# Mutating an antibody Fv against a replication factor C domain

A helical arginine, followed directly by a leucine and a phenylalanine, marked this binding site with a positive charge beside a hydrophobic patch. The target was a replication factor C C-terminal domain-containing protein from flowering plants (Mesangiospermae), possibly represented by a single domain. All structures and outcomes described here were computed, and none was tested experimentally.

Target sequence: MSNRVLYICKEEGIHLDAEGLSTLSTISQGDLRRAITYLQSAARLFGSSISSKDLISVSGIVPAEVVEALLKACKSGNFDLANKEVNNFIAEGYPVSQMLTQLFEAIVEEKDISDEQKARISKKLGEADKCLVDGADEYLQLLAVVSNTIQALCNMPEGFA

Starting Fv: VH: EVQLVESGGGLVQPGGSLRLSCAASGFTFSDYGMTWVRQAPGKGLEWVSYILRNGGSTYYADSVKGRFTISRDNSKNTLYLQMNSLRAEDTAVYYCARDARSFSGIGFDVWGQGTLVTVSS VL: DIQMTQSPSSLSASVGDRVTITCQASQDIIKQLNWYQQKPGKAPKLLIYDASNLYTGVPSRFSGSGSGTDFTFTISSLQPEDIATYYCQQGTLRSITFGQGTKVEIK

Predicted structure:
Amino acid sequence: MSNRVLYICKEEGIHLDAEGLSTLSTISQGDLRRAITYLQSAARLFGSSISSKDLISVSGIVPAEVVEALLKACKSGNFDLANKEVNNFIAEGYPVSQMLTQLFEAIVEEKDISDEQKARISKKLGEADKCLVDGADEYLQLLAVVSNTIQALCNMPEGFA
Amino acid sequence: EVQLVESGGGLVQPGGSLRLSCAASGFTFSDYGMTWVRQAPGKGLEWVSYILRNGGSTYYADSVKGRFTISRDNSKNTLYLQMNSLRAEDTAVYYCARDARSFSGIGFDVWGQGTLVTVSS
Amino acid sequence: DIQMTQSPSSLSASVGDRVTITCQASQDIIKQLNWYQQKPGKAPKLLIYDASNLYTGVPSRFSGSGSGTDFTFTISSLQPEDIATYYCQQGTLRSITFGQGTKVEIK
């Protein structure tokens, strides 16, 4: 894959560093056709010098391991660990709205999460999504969702911090 | 017929808020990046904001960053612009436009008719 | 930001004249430049994309050329309905900018 991607970059005048190449491999999941599509889309939108962040933007995908790490932290009940995962997520430049979608999908598929817990989390996700549309801070909204998710999974009554 | 129709413009006081909508029809809305472009009375065109086709990433001109939020609902074929902390210099006709995917760079092949926003005491 | 400078800012010409408008980018934009027409009270309309490609349904009297930093837009034989302001535009999501416009009038 890497040799074919580097050949295409040379033919198209695209500048892609090693970090960008690693990101492209990750978001494409080893599929060369998908990698070329992301590369071409990023080049059109961002120009010939393409960063790792640019590739993440055109993919619209949060990697499964990033979603799983945040979910695992939420299930542990450890807010410090979850906060660390949120900080890492924000630093990598992934879209918060996509994380909210993928986190919810992962929670729905969990067999050890009750329908009441899922409903509580879904309510907060809907509120956060509306706030993001209204211009709210992405970091604070993701933290609010994560805090709510921990409380729901630990069966804490609403209104406790 | 490919069509974009803006709504939500009006008179608002400085510091106020307004939400613009752009209804799309005649094409697969979710396949296209979308933009807002504004034009102050008697002035040229100024790009405001852009949103990717999947809604995952948003981009803003420096003049509106932190005050305006672009969003989309692909299930309703609608583009939005939430404008907060409005200033007199935000007074303009606001156009929504579609980014043509087949060009080598960003270019706007379909435009709405515009909606006027007036920010005045 | 990449600045786009159009020349002239306005012009008057007779029906049938050849009209030329230039657009200069502050940096190399390859051929990623588009031309729009805007009539008073109307939305802009795309005429030329990627410097030289005629958009569908646009009359053949309109053309564009150039690459790098210097671009030219031409109306081969000016018609009364071509009275408008013309804008060049370039962009990636790092910077999307329009020229300041060229107002074209009939003498």

Numbering is sequential along each chain, and antibody residues are labelled VH or VL. Each mutant was built on, and compared with, the best design so far, called the template.

In the starting model, target R44 formed a salt bridge with VH D99 and hydrogen bonds with the backbone of VH A100 and G105. CDR-L3 covered target L45 and F46, while CDR-H2 lay against target F46 and S57.

## VH Y50R/G105Q

When VH Y50R/G105Q was compared with the template, its predicted binding was judged far worse. VH Y50 in CDR-H2 had grazed target L45, and VH G105 in CDR-H3 had offered its backbone to target R44. The mutant could not be docked reliably, so its new contacts were unknown. Arginine may have been too polar beside the leucine, or glutamine may have disturbed a loop shape that needed glycine.

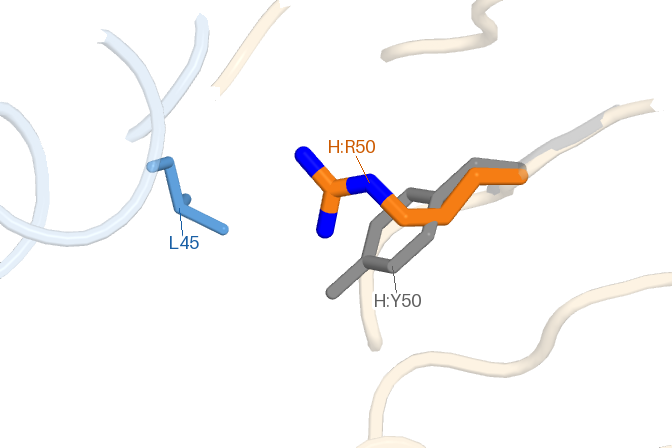
VH Y50R is overlaid on the template pose near target L45, with the old side chain gray, the new one orange and target residues blue. These views use one predicted model apiece and draw its polar contacts as dashes; a bond that most other predictions lack is treated as absent in the text.

## VH Y59E/G107D

In the model, VH Y59E/G107D appeared to compromise binding severely, leaving no dependable pose. VH Y59 in CDR-H2 had rested against target F46, whereas VH G107 in CDR-H3 had no stable contact. Exchanging an aromatic ring for a carboxylate plausibly cost hydrophobic packing, although the aspartate could also have distorted CDR-H3.

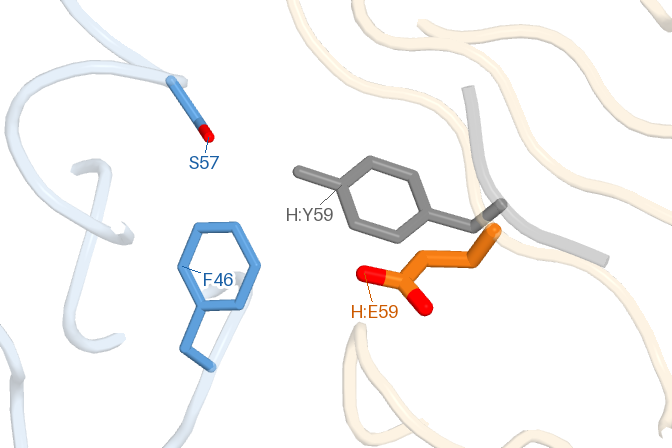
VH Y59E is overlaid on the template pose beside target F46 and S57.

## VL L93I/R94Y

For VL L93I/R94Y, predicted affinity fell steeply, and the binding mode became uncertain. In CDR-L3, VL L93 had contacted target L45 and F46 and shared a backbone hydrogen bond with the former. VL R94 had formed a salt bridge with target D54 and hydrogen bonds to the backbone of target F46 and S49. Tyrosine lacks the charge for that bridge, and the β-branched isoleucine may have fitted differently from leucine.

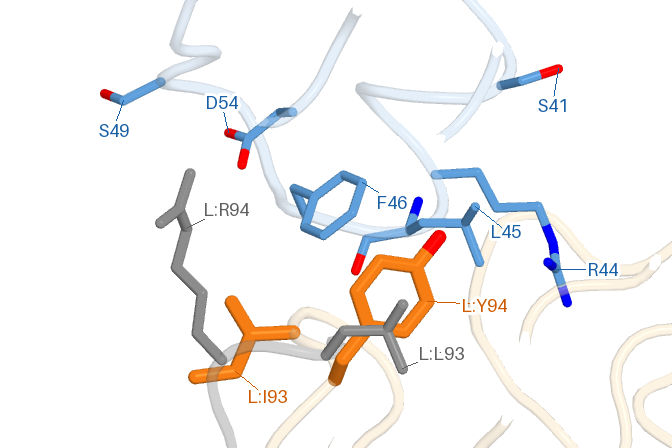
VL L93I/R94Y is overlaid on the template pose near target L45, F46, S49 and D54.

## VH G56N/VL T92I

The modelled binding of VH G56N/VL T92I was rated much poorer than the template's. VH G56 in CDR-H2 had only brushed target P95, while VL T92 in CDR-L3 had lain against target L45 and F46. Isoleucine might seem suited to that nonpolar pair, but no convincing complex emerged. Its extra bulk or the loss of a flexible glycine could have been responsible.

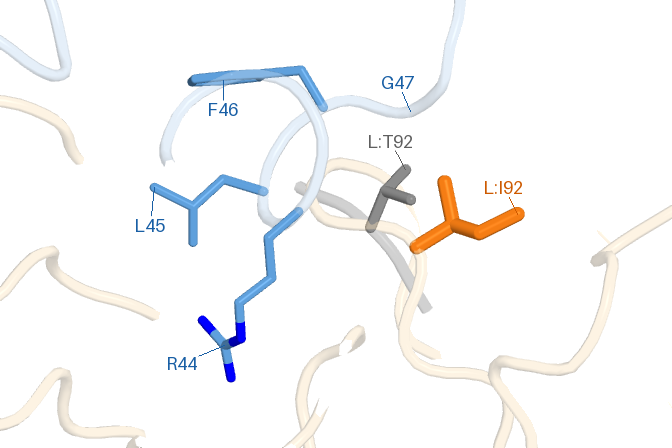
VL T92I is overlaid on the template pose beside target R44, L45, F46 and G47.

## VH F103Q/VL R94M

According to the prediction, VH F103Q/VL R94M greatly weakened binding and left the Fv without a settled position. VH F103 in CDR-H3 had been marginal to target R44. Methionine at VL 94 kept a long side chain but lacked the guanidinium group that had engaged target D54 and the nearby backbone. That loss was the likelier cause, though it was not isolated.

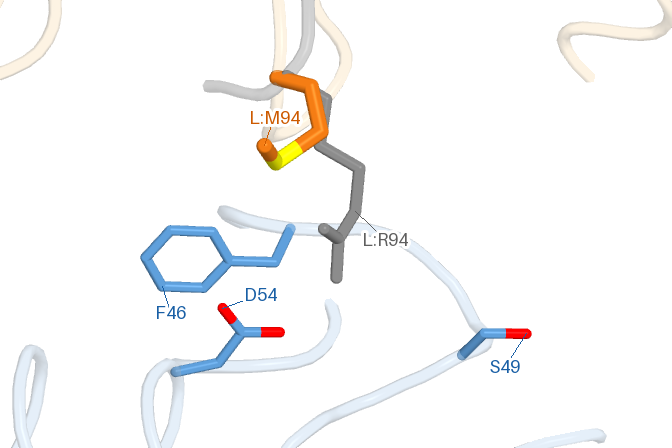
VL R94M is overlaid on the template pose near target F46, S49 and D54.

## VH Y59F/G107R

With VH Y59F/G107R, expected affinity dropped sharply, and no trustworthy pose was found. Phenylalanine retained the ring that had met target F46, removing only a hydroxyl. VH G107R was the more drastic change, placing a large cation in the loop that bound target R44. The glycine had no steady target contact, so the contacts alone did not explain the result.

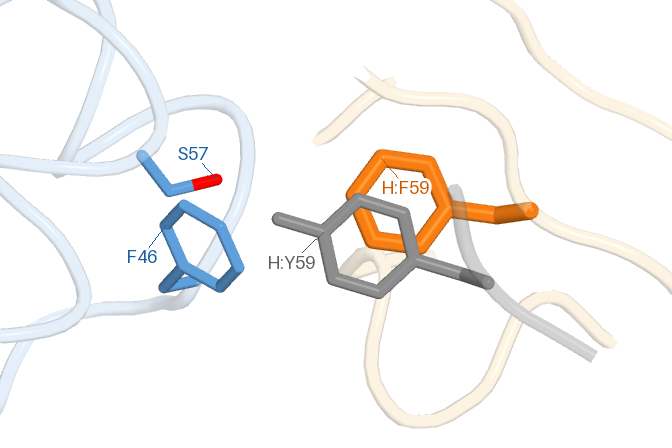
VH Y59F is shown beside target F46 and S57.

## VH S57T/R101P

Set against the template, VH S57T/R101P was predicted to bind far less well. VH S57 in CDR-H2 had hydrogen-bonded to target S57, and VH R101 in CDR-H3 had skimmed target R44. The mutant's placement was unresolved. Threonine preserved a hydroxyl, but proline restricts the backbone and may have misaligned the neighbouring VH D99 and A100.

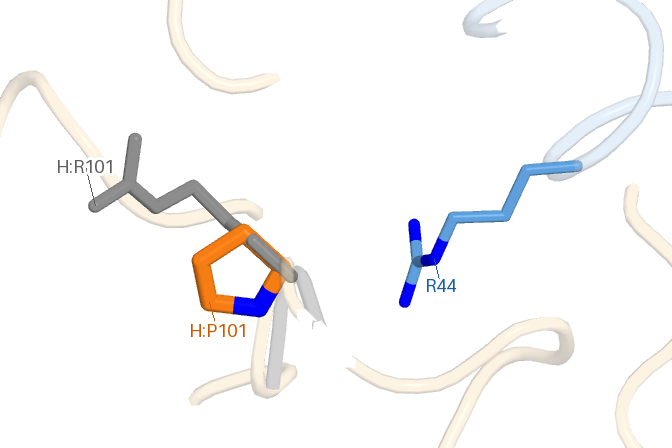
VH R101P is overlaid on the template pose near target R44.

## VH S57L/VL T92I

The calculation suggested that VH S57L/VL T92I badly impaired binding, with no credible docking. Leucine could not keep the hydrogen bond to target S57, and isoleucine again enlarged the residue facing target L45 and F46. VL T92I had now accompanied two large losses, which cast suspicion on it without clearing either partner mutation.

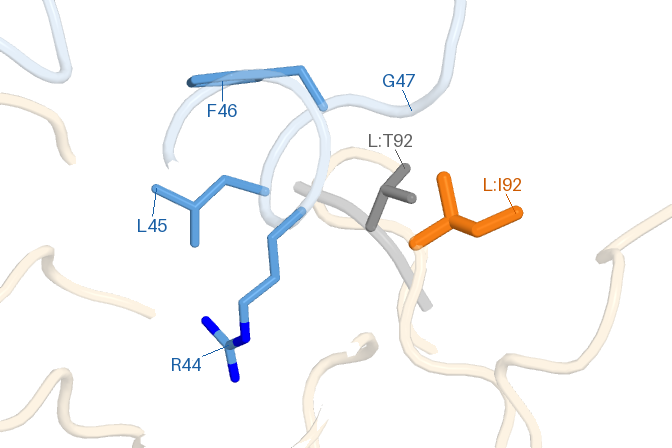
VL T92I is overlaid on the template pose next to target L45 and F46.

## VH G55A/S57Y

For VH G55A/S57Y, predicted affinity rose, and this mutant became the template. VH 55 in CDR-H2, previously without a steady contact, now lay against target E92 and shared a backbone hydrogen bond with it. VH Y57 replaced the serine's hydrogen bond with packing against target S57 and Y94, plus a hydrogen bond to the backbone of target I61. Tyrosine seemed to supply both a broad surface and a polar tip with longer reach. Together, the changes apparently outweighed the loss of the bond between VH A100 and target R44.

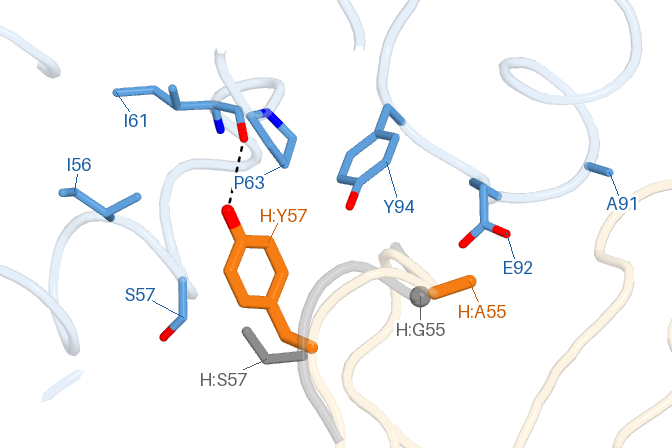
VH G55A/S57Y is shown near target S57, I61, E92 and Y94, with the previous binder overlaid on the new pose.

## VH R53A/T58A

The computed binding of VH R53A/T58A was judged far better, and both CDR-H2 mutations were carried forward. VH R53 had only grazed target G93, and its replacement made no lasting contact. VH 58, formerly unengaged, now nestled against target G93 with a backbone-to-backbone hydrogen bond.

The pose shifted: VH Y50 met target L45 and VH Y57 extended over target G60 and I61, while VH A55 lost its contacts with target E92. Smaller side chains may have let the loop settle closer to the target backbone, but neither alanine could be credited alone.

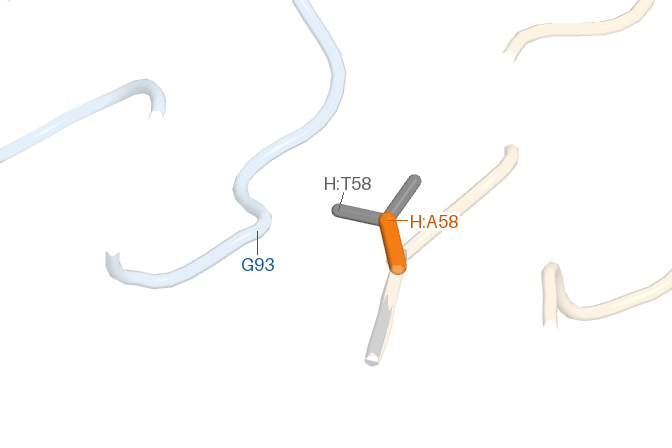
VH T58A is shown beside target G93, with the previous binder overlaid on the new pose.

## VH Y59S/F103W

In the prediction, VH Y59S/F103W appeared to undermine binding heavily, and the pose was no longer well defined. In this template, VH Y59 both contacted target F46 and hydrogen-bonded to target S57. Serine kept a hydroxyl but had neither the ring nor the reach. Tryptophan may also have crowded the edge of the site near target R44.

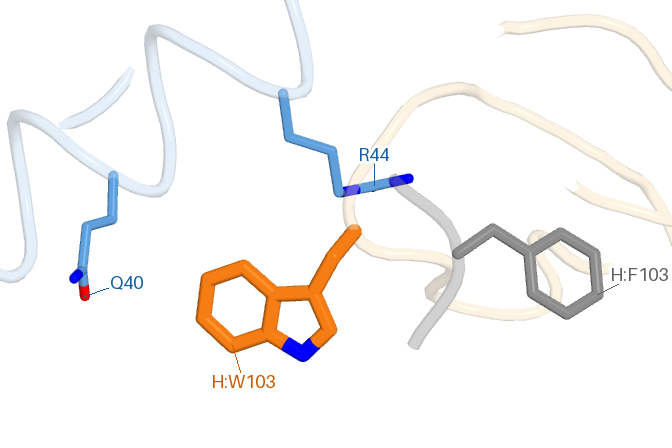
VH F103W is overlaid on the template pose near target Q40 and R44.

## VH Y59F/F103E

With VH Y59F/F103E, modelled affinity increased, giving a new template. VH F59 stayed against target F46 but gave up the hydrogen bond to target S57. VH E103 remained peripheral to target R44, so any benefit from its charge was conjectural. VH Y57 gained contact with target I56, and VH G105 gained a backbone-to-backbone bond with target R44. VH Y50 lost its packing with target L45, and the intermittent bond from VH A100 to target R44 disappeared again.

The hydroxyl at VH 59 thus seemed dispensable here. The earlier loss with VH Y59F/G107R probably reflected the arginine, although the templates differed.

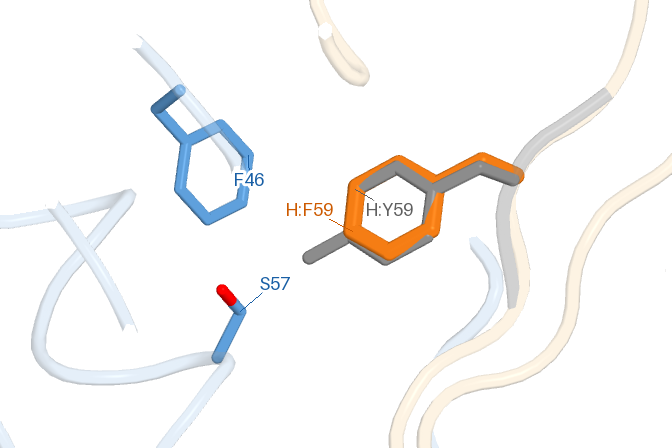
VH Y59F is shown with target F46 and S57.

## VH Y57S/VL T92F

Relative to the template, VH Y57S/VL T92F was judged a far weaker binder in the model and had no reliable orientation. Restoring serine removed a ring that spanned target I56, S57, G60, I61, Y94 and P95, along with its hydrogen bond to the target I61 backbone. Phenylalanine at VL 92 may also have been too large beside target L45 and F46.

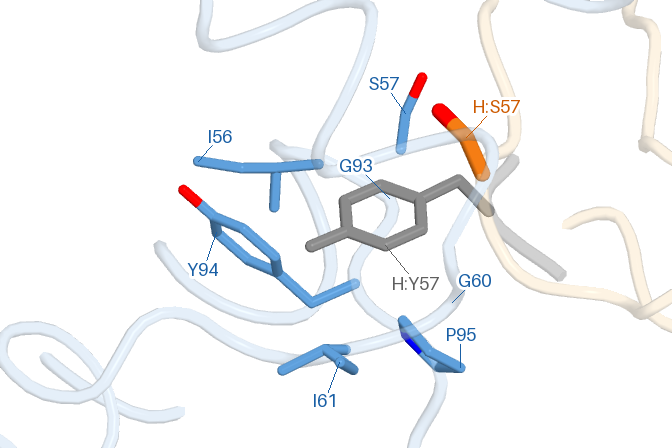
VH Y57S is overlaid on the template pose near target I56, S57, G60, I61, Y94 and P95.

## VL T92W/R94N

The model indicated that VL T92W/R94N sharply reduced binding, again without a clear pose. Tryptophan placed a bulky ring where threonine had fitted against target L45 and F46. Asparagine, short and neutral, could not reproduce the salt bridge to target D54. Either change could have dislodged CDR-L3.

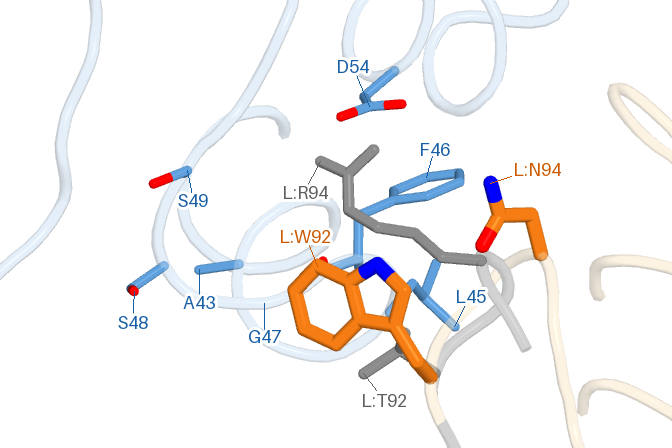
VL T92W/R94N is overlaid on the template pose near target L45, F46, S49 and D54.

## The resulting Fv

The best design carried VH R53A/G55A/S57Y/T58A/Y59F/F103E with an unchanged VL, and was predicted to bind far better than the starting Fv.

Final sequence: VH: EVQLVESGGGLVQPGGSLRLSCAASGFTFSDYGMTWVRQAPGKGLEWVSYILANAGYAFYADSVKGRFTISRDNSKNTLYLQMNSLRAEDTAVYYCARDARSESGIGFDVWGQGTLVTVSS VL: DIQMTQSPSSLSASVGDRVTITCQASQDIIKQLNWYQQKPGKAPKLLIYDASNLYTGVPSRFSGSGSGTDFTFTISSLQPEDIATYYCQQGTLRSITFGQGTKVEIK

Its interface was modelled with confidence and extended into the framework, where VH R19 hydrogen-bonded to the backbone of target G135 and VH S71 contacted target E138.

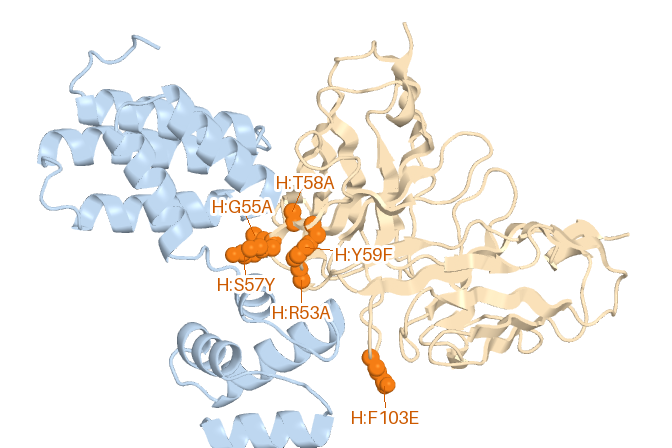
The final complex is shown with the target pale blue, the binder pale orange and the side chains that differ from the start as orange spheres.

## What the target wanted

Around target R44, the predictions favored keeping the acidic VH D99 and the backbone hydrogen bonds of VH G105. Target L45 and F46 were covered by VH L52, F59 and I106 and by VL T92 and L93, with an aromatic ring preferred at VH 59. Target D54 and the nearby backbone were served by the long, basic VL R94. Toward target I61 and G93, the favored arrangement was tyrosine at VH 57 among small alanines at VH 53, 55 and 58.

The predictions argued against enlarging VL T92, removing the charge at VL 94, losing the rings at VH 57 or 59, and replacing CDR-H3 glycines or adding proline to that loop. Because every mutant carried two mutations, these position-by-position preferences remained inferences.